Q: How does an antibody grip a surface where acidic loops, which water solvates well, lie beside small nonpolar patches? That is the problem at this site on a VCBS domain-containing protein from Aeromonas.

The target is: DESNPTLTETGTLTVTDVDGADEAKFLAGNGVASTGALGSLSITEGGAWSYNVDNSKVQYLGEGETKVETFTVASVDGTTHTVTITITGVNDAALITGTDTGG

The starting antibody Fv is: VH: QVQLVQSGAEVKKPGASVKVSCKASGYTFTDYGMNWMRQAPGQGLEWMGWIRIPYRKPTYADKFQGRVTFTLDTSISTAYMELSRLRSDDTAVYYCARGSGGKTNIVFAKWGQGTLVTVSS VL: DVVMTQSPLSLPVTLGQPASISCRSSQSLLKKLGANYLHWYLQKPGQSPQLLIYLASFQAWGVPDRFSGSGSGTDFTLKISRVEAEDVGVYYCMQSIQDPYTFGQGTKLEIK

In silico complex, binder last:
């Protein structure tokens, strides 16, 4: 479908920082993607992230097949956190789910 | 949209002072510190220091200690850099750039457009 | 002060070809938690610097995937997988591990 060629998933990372509220922020950007990632992730300073991938790039997945992609981001104190995206083939479509780990 | 808008170009004589303003918008001014850099014509970038805005605590690079002052007007979300006893080799474009946090200052993602200060007799 | 040395200082590149810029610091930029406080900026002609890569390898917002950073400690590299006309400008590395923050001399990238 040309009208919706991009698959999207969103979420929010949080970090608790006892040093102050202004240090509970992320460095905005695209982070570091795992090798072979098909999509891209962006994160805001507030921790809101958005993942996007061209639907055409994931159509090779058969029903039940998965591709896992990870994206590492940094908080303003230099520590890292990982967003994990799982793409699952569903007939002639794909389902994207995301989780976060680390911190 | 985060923006840093600097005051216009200045022409000064040696011995004078210059005060460059940097007006911030699109974010909470007191959540981030402000850095100042300069770039002489055809030369590289030089960090002059930064000020922690909620704390009004400046840190100056040693080269500029005693000649530069960073101040703030938080009511209009504006940072200022004043450089005194100007010399011809102070001719440069001066930039403000927002730091990464209030207490941390890792990297500068947002820069002003620059202010050319020309010091000549 | 931490001295940042870039090479090459002038980098003519054929459109569509890869480019690589080296930055070496006089001291380690690696913090205990594993982050390298090394950043890359691009200054396009007539513009202020824009952040490309932070903490050695993290992409800043809006930066194309063809830009990547690597390295640790004292030796860092910025790579452009396929140079485009919009990539022309001067590239600077910067360290922020200690005051004063310092920049490399700059690498001027031009299309030949």
């Amino acid at each position: 479908d040309e009208s919706n060629p991009t698959l999207t998933e969103t979420g929010t990372l949080t970090v608790t920082d006892v040093d102050g509220a202004d240090e509970a922020k992320f460095l905005a950007g695209n982070g570091v993607a795992s090798t072979g990632a098909l999509g891209s992730l962006s994160i805001t300073e507030g921790g809101a992230w958005s993942y996007n991938v061209d639907n055409s790039k994931v159509q090779y997945l058969g029903e039940g097949e998965t591709k896992v992609e990870t994206f590492t981001v940094a908080s303003v104190d230099g520590t890292t956190h990982t967003v994990t995206i799982t793409i699952t083939g569903v007939n002639d479509a794909a389902l994207i789910t995301g989780t976060d780990t680390g911190g | 949209q985060v923006q840093l808008v600097q005051s216009g170009a200045e022409v000064k004589k040696p011995g004078a002072s210059v005060k460059v303003s940097c007006k911030a918008s699109g974010y909470t001014f007191t959540d981030y510190g402000m850095n100042w850099m300069r770039q002489a014509p055809g030369q590289g970038l030089e960090w002059m220091g930064w000020i922690r805005i909620p704390y009004r605590k400046p840190t100056y690079a040693d080269k500029f200690q005693g000649r530069v002052t960073f101040t703030l007007d938080t009511s209009i979300s504006t940072a200022y850099m004043e450089l005194s006893r100007l010399r011809s080799d102070d001719t440069a474009v001066y930039y403000c750039a927002r730091g990464s946090g209030g207490k941390t200052n890792i990297v500068f993602a947002k820069w002003g457009q620059g202010t050319l200060v020309t010091v000549s007799s | 002060d931490v001295v940042m040395t870039q090479s090459p200082l002038s980098l003519p590149v054929t459109l569509g070809q890869p480019a690589s810029i080296s930055c070496r610091s006089s001291q380690s930029l690696l913090k205990k938690l594993g982050a390298n406080y090394l950043h890359w900026y691009l200054q396009k002609p007539g513009q202020s610097p824009q952040l490309l890569i932070y903490l050695a390898s993290f992409q800043a917002w809006g930066v194309p995937d063809r830009f990547s950073g690597s390295g640790s400690g004292t030796d860092f590299t910025l790579k452009i997988s396929r140079v485009e006309a919009e990539d022309v400008g001067v590239y600077y590395c910067m360290q922020s591990i200690q005051d004063p923050y310092t920049f490399g001399q700059g690498t001027k990238l031009e299309i030949k």

A: It has to replace the water it displaces with suitable partners. All structures and binding outcomes here come from computation rather than measurement. Numbering is sequential along each chain, without an antibody scheme.

Q: The first design has heavy-chain D31S, K103R and T104I. Asp31 in CDR-H1 rests on target Lys25, while Lys103 and Thr104 in CDR-H3 hydrogen-bond to target Glu23. Does the binder hold on any differently?

A: Not really; the predicted hold is about the same, so the parent sequence stays. Ser31 makes a backbone hydrogen bond with target Lys25, and Arg103 keeps the lysine's contacts. Ile104 trades a hydrogen bond for packing on target Glu23, Val76 and Asp77, perhaps an even exchange.

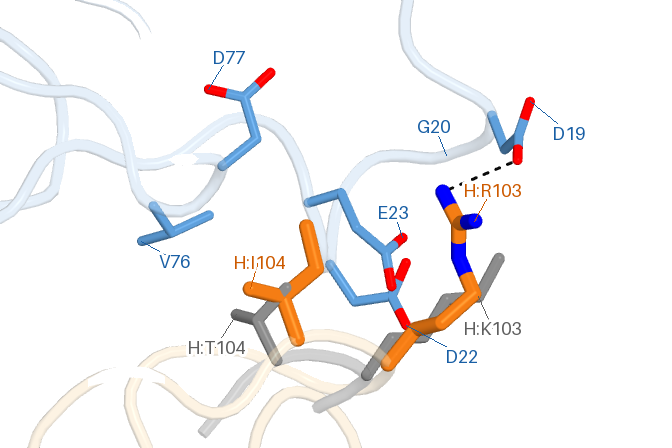
Heavy-chain K103R and T104I, with old side chains gray, new ones orange and target residues, including Glu23, Val76 and Asp77, blue. These views use one predicted model apiece and draw its polar contacts as dashes; the discussion ignores those that don't recur across predictions.

Q: Heavy-chain Gly102 bonds through its backbone to target Glu23, and light-chain Trp61 grazes target Ala28 and Gly29. After G102H and W61F, how well does it bind?

A: It is expected to bind about as well, and neither mutation is kept. His102 adds a hydrogen bond to target Glu23 and Phe61 meets target Ser42, but packing lost at heavy-chain Lys103 and Ile106 may offset this.

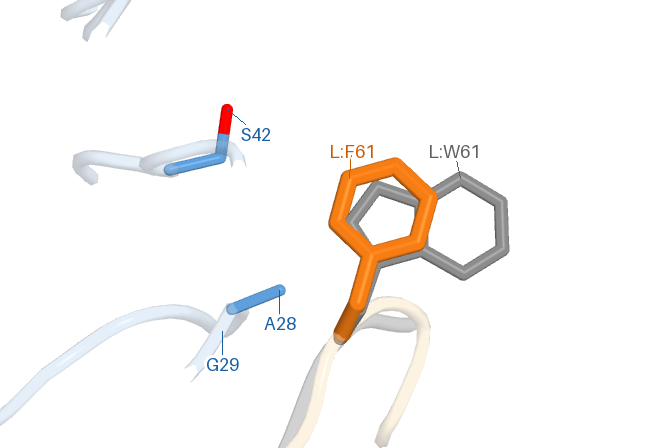
Light-chain W61F beside target Ala28, Gly29 and Ser42.

Q: Heavy-chain Arg98 forms a salt bridge with target Glu45, while heavy-chain Lys103 and Thr104 hold target Glu23. What happens with R98M, K103F and T104H?

A: Predicted binding decreases sharply, with no reliable pose to inspect. Removing two positive charges facing an acidic surface is a plausible cause, though no single mutation can be blamed.

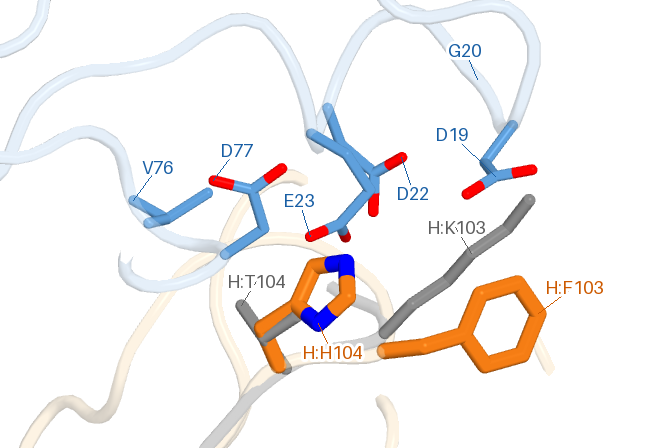
Heavy-chain K103F and T104H, laid onto the parent's pose near target Asp22, Glu23 and Asp77.

Q: Light-chain Ala35 brushes target Gly78, and heavy-chain Gly102 has its backbone bond to target Glu23. What do A35Y and G102Y do to affinity?

A: They greatly lower predicted affinity, leaving the pose uncertain. One of the rings may not fit, although the histidine design suggests that position 102 accepts some bulk.

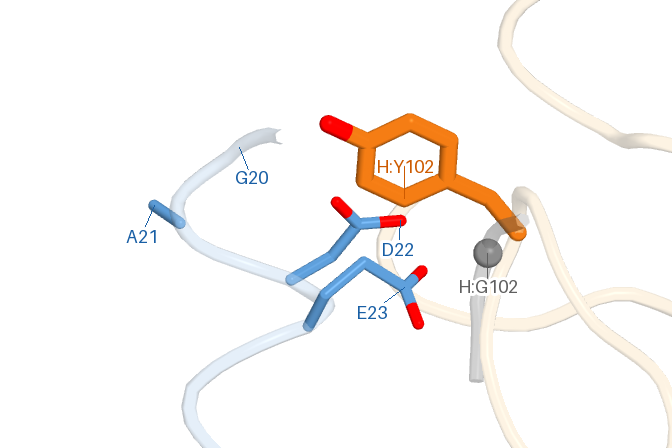
Heavy-chain G102Y, laid onto the parent's pose near target Asp22 and Glu23.

Q: Heavy-chain Asp31 lies against target Lys25, and heavy-chain Val107 just reaches target Leu27. Do D31P and V107L compromise recognition?

A: Yes, predicted recognition suffers badly, and no dependable pose emerges. Proline might distort CDR-H1, or the longer leucine might crowd its neighbours.

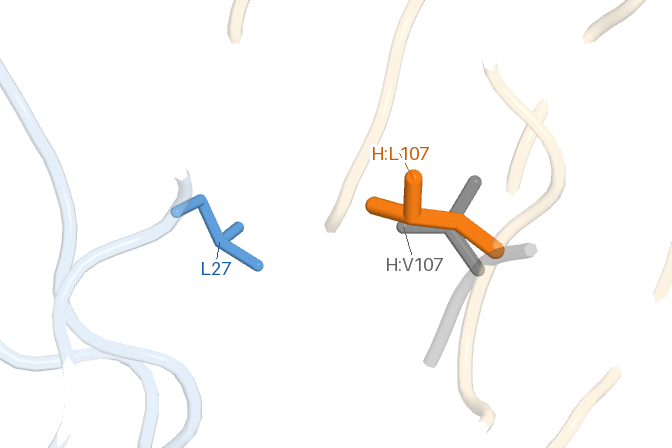
Heavy-chain V107L beside target Leu27.

Q: Heavy-chain Tyr32 contacts target Lys25 and hydrogen-bonds to target Glu45, while light-chain Leu55 rests on target Leu27. Is binding diminished with Y32W and L55H?

A: Yes, modelled binding is greatly diminished, and the new contacts are unresolved. Losing the tyrosine hydroxyl or putting a polar ring against leucine could each be costly.

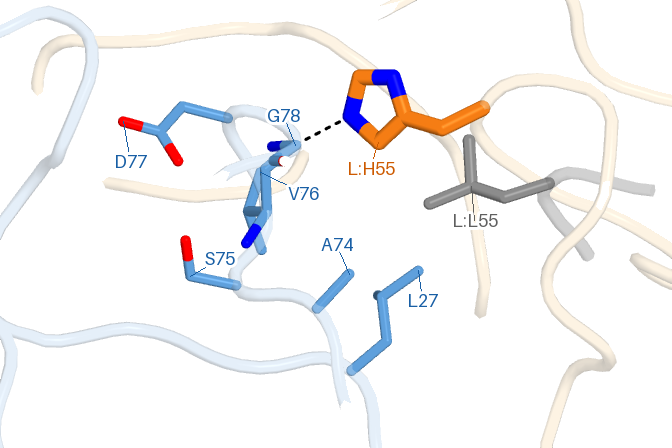
Light-chain L55H near target Leu27, Ala74 and Gly78.

Q: Heavy-chain Gly101 skims target Glu23, which heavy-chain Thr104 bonds to. Light-chain Phe58 covers target Gly31, Val32 and Thr72 through Ala74. With G101I, T104Q and F58M, is the hold any different?

A: Yes, it is predicted to lose much of its hold, so the starting design remains the parent sequence. No pose is trustworthy, but methionine may cover that patch less well than a flat ring, or CDR-H3 may need glycine's flexibility.

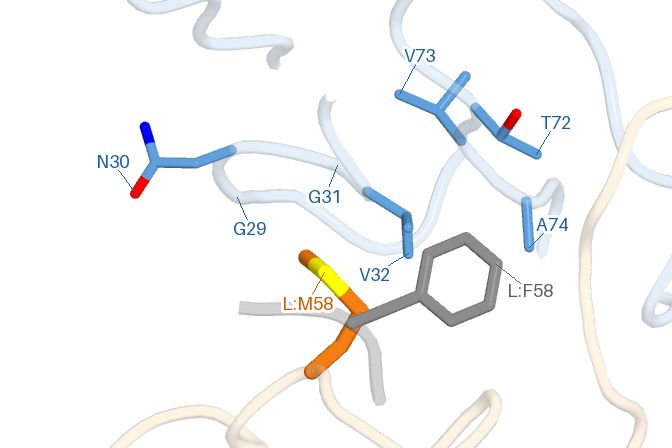
Light-chain F58M near target Val32, Thr72, Val73 and Ala74.

Q: In CDR-L1, light-chain Leu33 grazes target Thr79, and light-chain Tyr37 grazes target Asp77 and Gly78. How well does it bind after L33N and Y37F?

A: Better than before, by prediction, and this becomes the parent sequence. Asn33 hydrogen-bonds to the backbone of target Asp77, while Phe37 remains marginal. An amide probably suits that exposed backbone better than leucine, though the mutations are not separated.

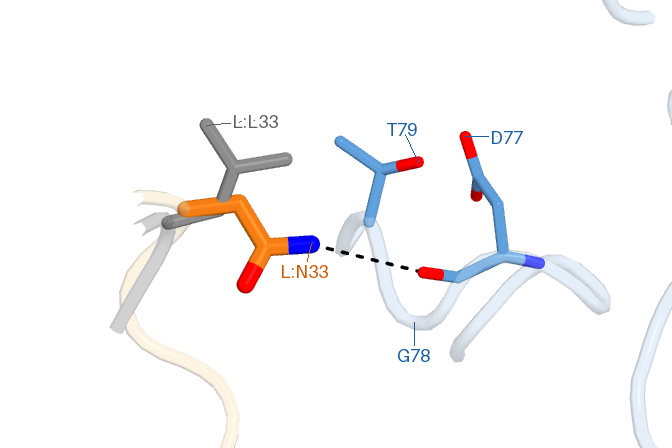
Light-chain L33N beside target Asp77, Gly78 and Thr79.

Q: Heavy-chain Val107 sits at the edge of target Leu27, and light-chain Phe58 lies on the patch around target Val32. What happens with V107Y and F58Y?

A: Computed binding decreases steeply, without a credible pose. Position 107 may have little spare room, consistent with the leucine design, or the hydroxyl at 58 may be buried without a partner.

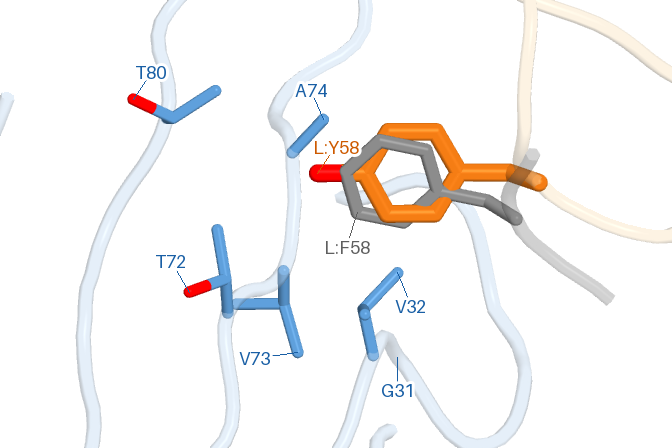
Light-chain F58Y near target Val32, Thr72, Ala74 and Thr80.

Q: Light-chain Asn33 bonds to the backbone of target Asp77, a residue that light-chain Phe37 lightly touches. Tell me what N33D and F37S do to affinity.

A: They lower predicted affinity and are dropped. Asp33 loses the hydrogen bond, and Ser37 has no lasting contact. Aspartate lacks the amide's hydrogen-bond donor and may also be repelled by target Asp77.

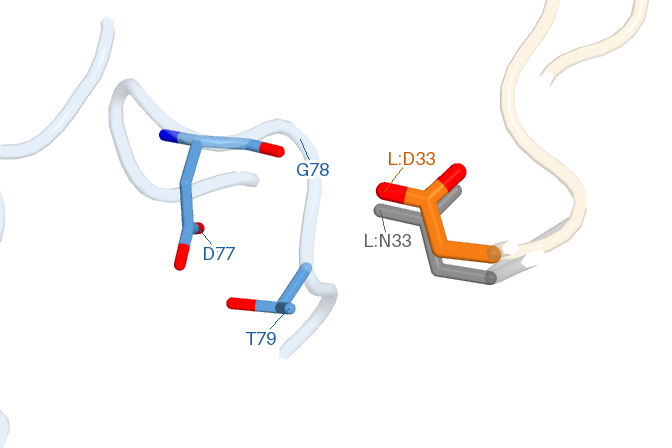
Light-chain N33D beside target Asp77, Gly78 and Thr79.

Q: Light-chain Ser57 in CDR-L2 hardly reaches target Val32. Does S57I compromise recognition?

A: No, predicted recognition improves, and the mutation joins the parent sequence. Ile57 packs against target Val32, probably burying enough nonpolar surface to outweigh the contact lost between light-chain Phe58 and target Gly31.

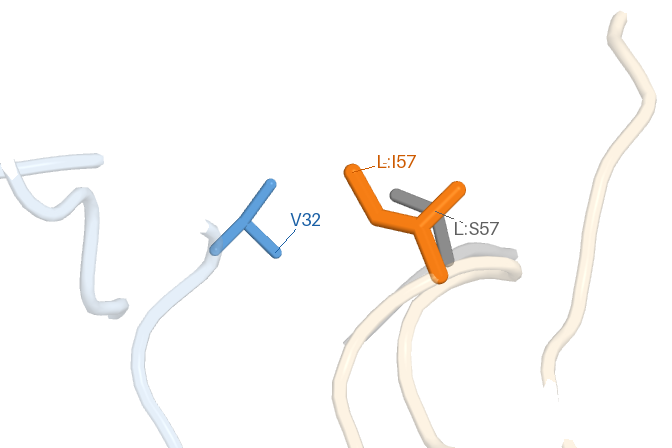
Light-chain S57I beside target Val32.

Q: Heavy-chain Gly102 and Lys103 make backbone bonds to target Glu23, with the lysine also against target Asp22. Light-chain Ala35 and Phe37 skim target Gly78 and Asp77. Is binding diminished with G102L, K103R, A35S and F37Y?

A: No, modelled binding is enhanced, and all four carry forward. Leu102 packs on target Asp22, and Arg103 forms a salt bridge with it. Ser35 and Tyr37 bond to the target backbone at Gly78 and Asp77, respectively. Those hydroxyls may matter, since K103R also appears in a design with no gain, but the credit cannot be divided.

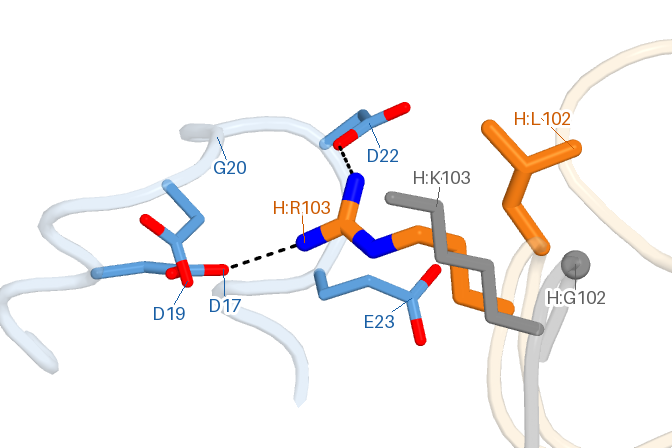
Heavy-chain K103R and G102L near target Asp19, Asp22 and Glu23.

Q: Heavy-chain Pro54 in CDR-H2 has no stable contact. Heavy-chain Leu102 touches target Asp22 and Glu23, and heavy-chain Thr104 touches target Glu23, Val76 and Asp77. Do P54R, L102G and T104S change the hold?

A: Yes, it is predicted to hold on better, giving a new parent sequence. Arg54 forms a salt bridge with target Asp22, Gly102 bonds to that residue backbone to backbone, and Ser104 keeps the bonds to target Glu23. Heavy-chain Asp31 also gains a salt bridge with target Lys25. Added charge and smaller CDR-H3 side chains may together allow a closer fit.

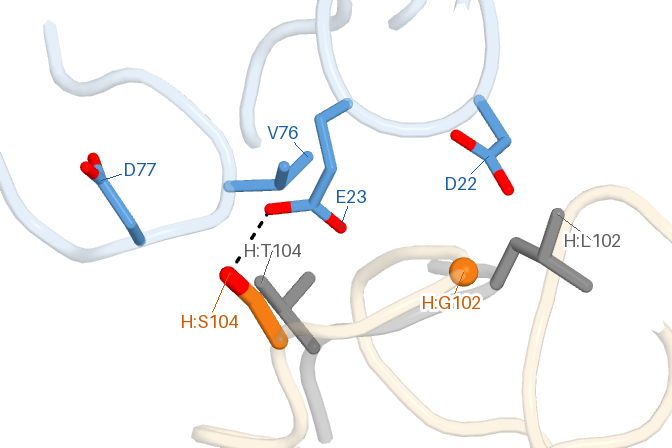
Heavy-chain T104S and L102G near target Asp22, Glu23, Val76 and Asp77.

Q: Heavy-chain Arg103 engages target Asp19, Asp22 and Glu23, whereas heavy-chain Ile53 and light-chain Asp99 and Tyr101 have no consistent target contact. Do R103K, I53T, D99N and Y101P compromise recognition?

A: No, predicted recognition is essentially unaffected, and the parent sequence stands. Lys103 keeps only target Glu23, and the other three stay out of contact. The contacts do not explain why losing a salt bridge costs so little.

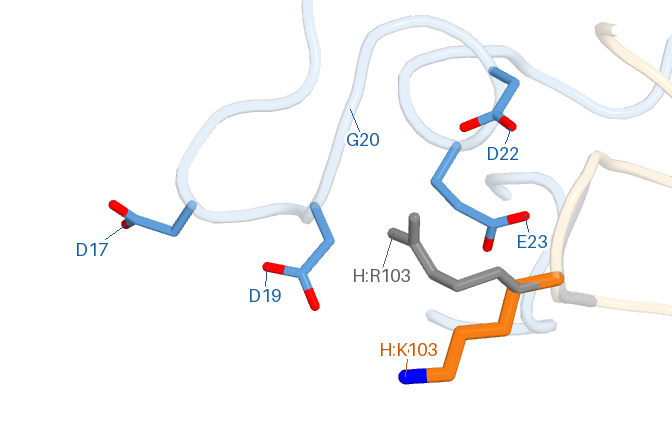
Heavy-chain R103K near target Asp19, Asp22 and Glu23.

Q: Heavy-chain Thr30 brushes target Asp22, and light-chain Leu55 now rests on target Gly78. After T30R and L55V, how well does it bind?

A: About as well, by prediction, so neither is kept. Arg30 forms no salt bridge, and Val55 only grazes target Leu27 and Gly78. New packing of light-chain Phe58 on target Ala74 and Thr80 may compensate.

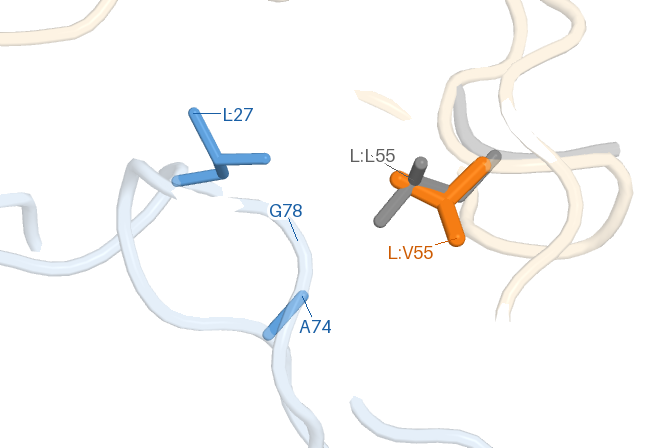
Light-chain L55V near target Leu27, Ala74 and Gly78.

Q: Heavy-chain Ser104 bonds to target Glu23 through backbone and side chain, and lies against target Val76 and Asp77. What happens with S104P?

A: Predicted binding decreases. Proline keeps the packing but loses both bonds, and heavy-chain Gly102 also releases target Glu23, although heavy-chain Arg52 gains salt bridges. Since the isoleucine design manages without a hydroxyl here, proline's rigid backbone and missing amide hydrogen are the likelier cause.

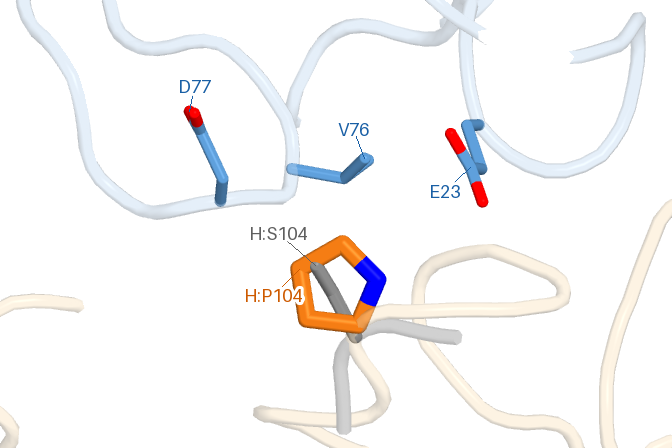
Heavy-chain S104P near target Glu23, Val76 and Asp77.

Q: Which design ranks best overall?

A: The parent sequence reached with heavy-chain P54R, L102G and T104S, which is predicted to bind far better than the start. Its net differences are heavy-chain P54R, K103R and T104S, and light-chain L33N, A35S and S57I.

Its sequence is: VH: QVQLVQSGAEVKKPGASVKVSCKASGYTFTDYGMNWMRQAPGQGLEWMGWIRIRYRKPTYADKFQGRVTFTLDTSISTAYMELSRLRSDDTAVYYCARGSGGRSNIVFAKWGQGTLVTVSS VL: DVVMTQSPLSLPVTLGQPASISCRSSQSLLKKNGSNYLHWYLQKPGQSPQLLIYLAIFQAWGVPDRFSGSGSGTDFTLKISRVEAEDVGVYYCMQSIQDPYTFGQGTKLEIK

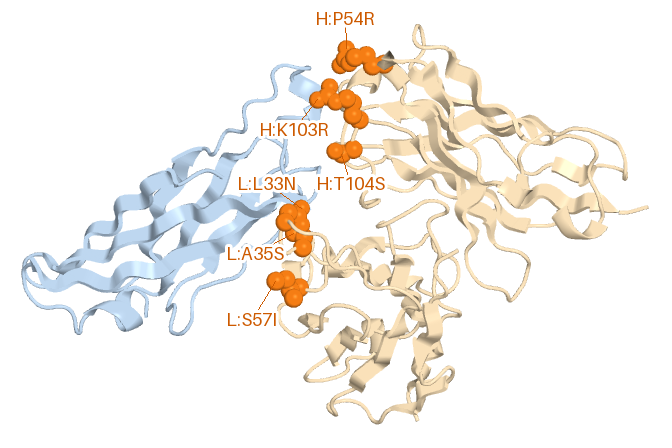
The final complex, with the target pale blue, the binder pale orange and side chains that differ from the start as orange spheres.

Q: What does this target want from a binder?

A: On the heavy chain, the predictions favor positive charge and hydrogen-bond donors: Arg54 and Arg103 at target Asp22, Arg98 and Tyr32 at target Glu45, and Ser104 with the neighbouring backbone at target Glu23. Lysine also appears acceptable at 103.

On the light chain, they favor neutral donors at 33, 35 and 37, near the backbone of target Asp77 and Gly78, and nonpolar Ile57 and Phe58 over target Val32. Light-chain Tyr54 and Gln59 supply hydrogen bonds along target Leu27 to Asn30.

They disfavor proline at heavy-chain 104. Less certainly, because these mutations come in groups, they disfavor an acid at light-chain 33, extra bulk at heavy-chain 107, and replacing heavy-chain Tyr32, heavy-chain Arg98 or light-chain Phe58.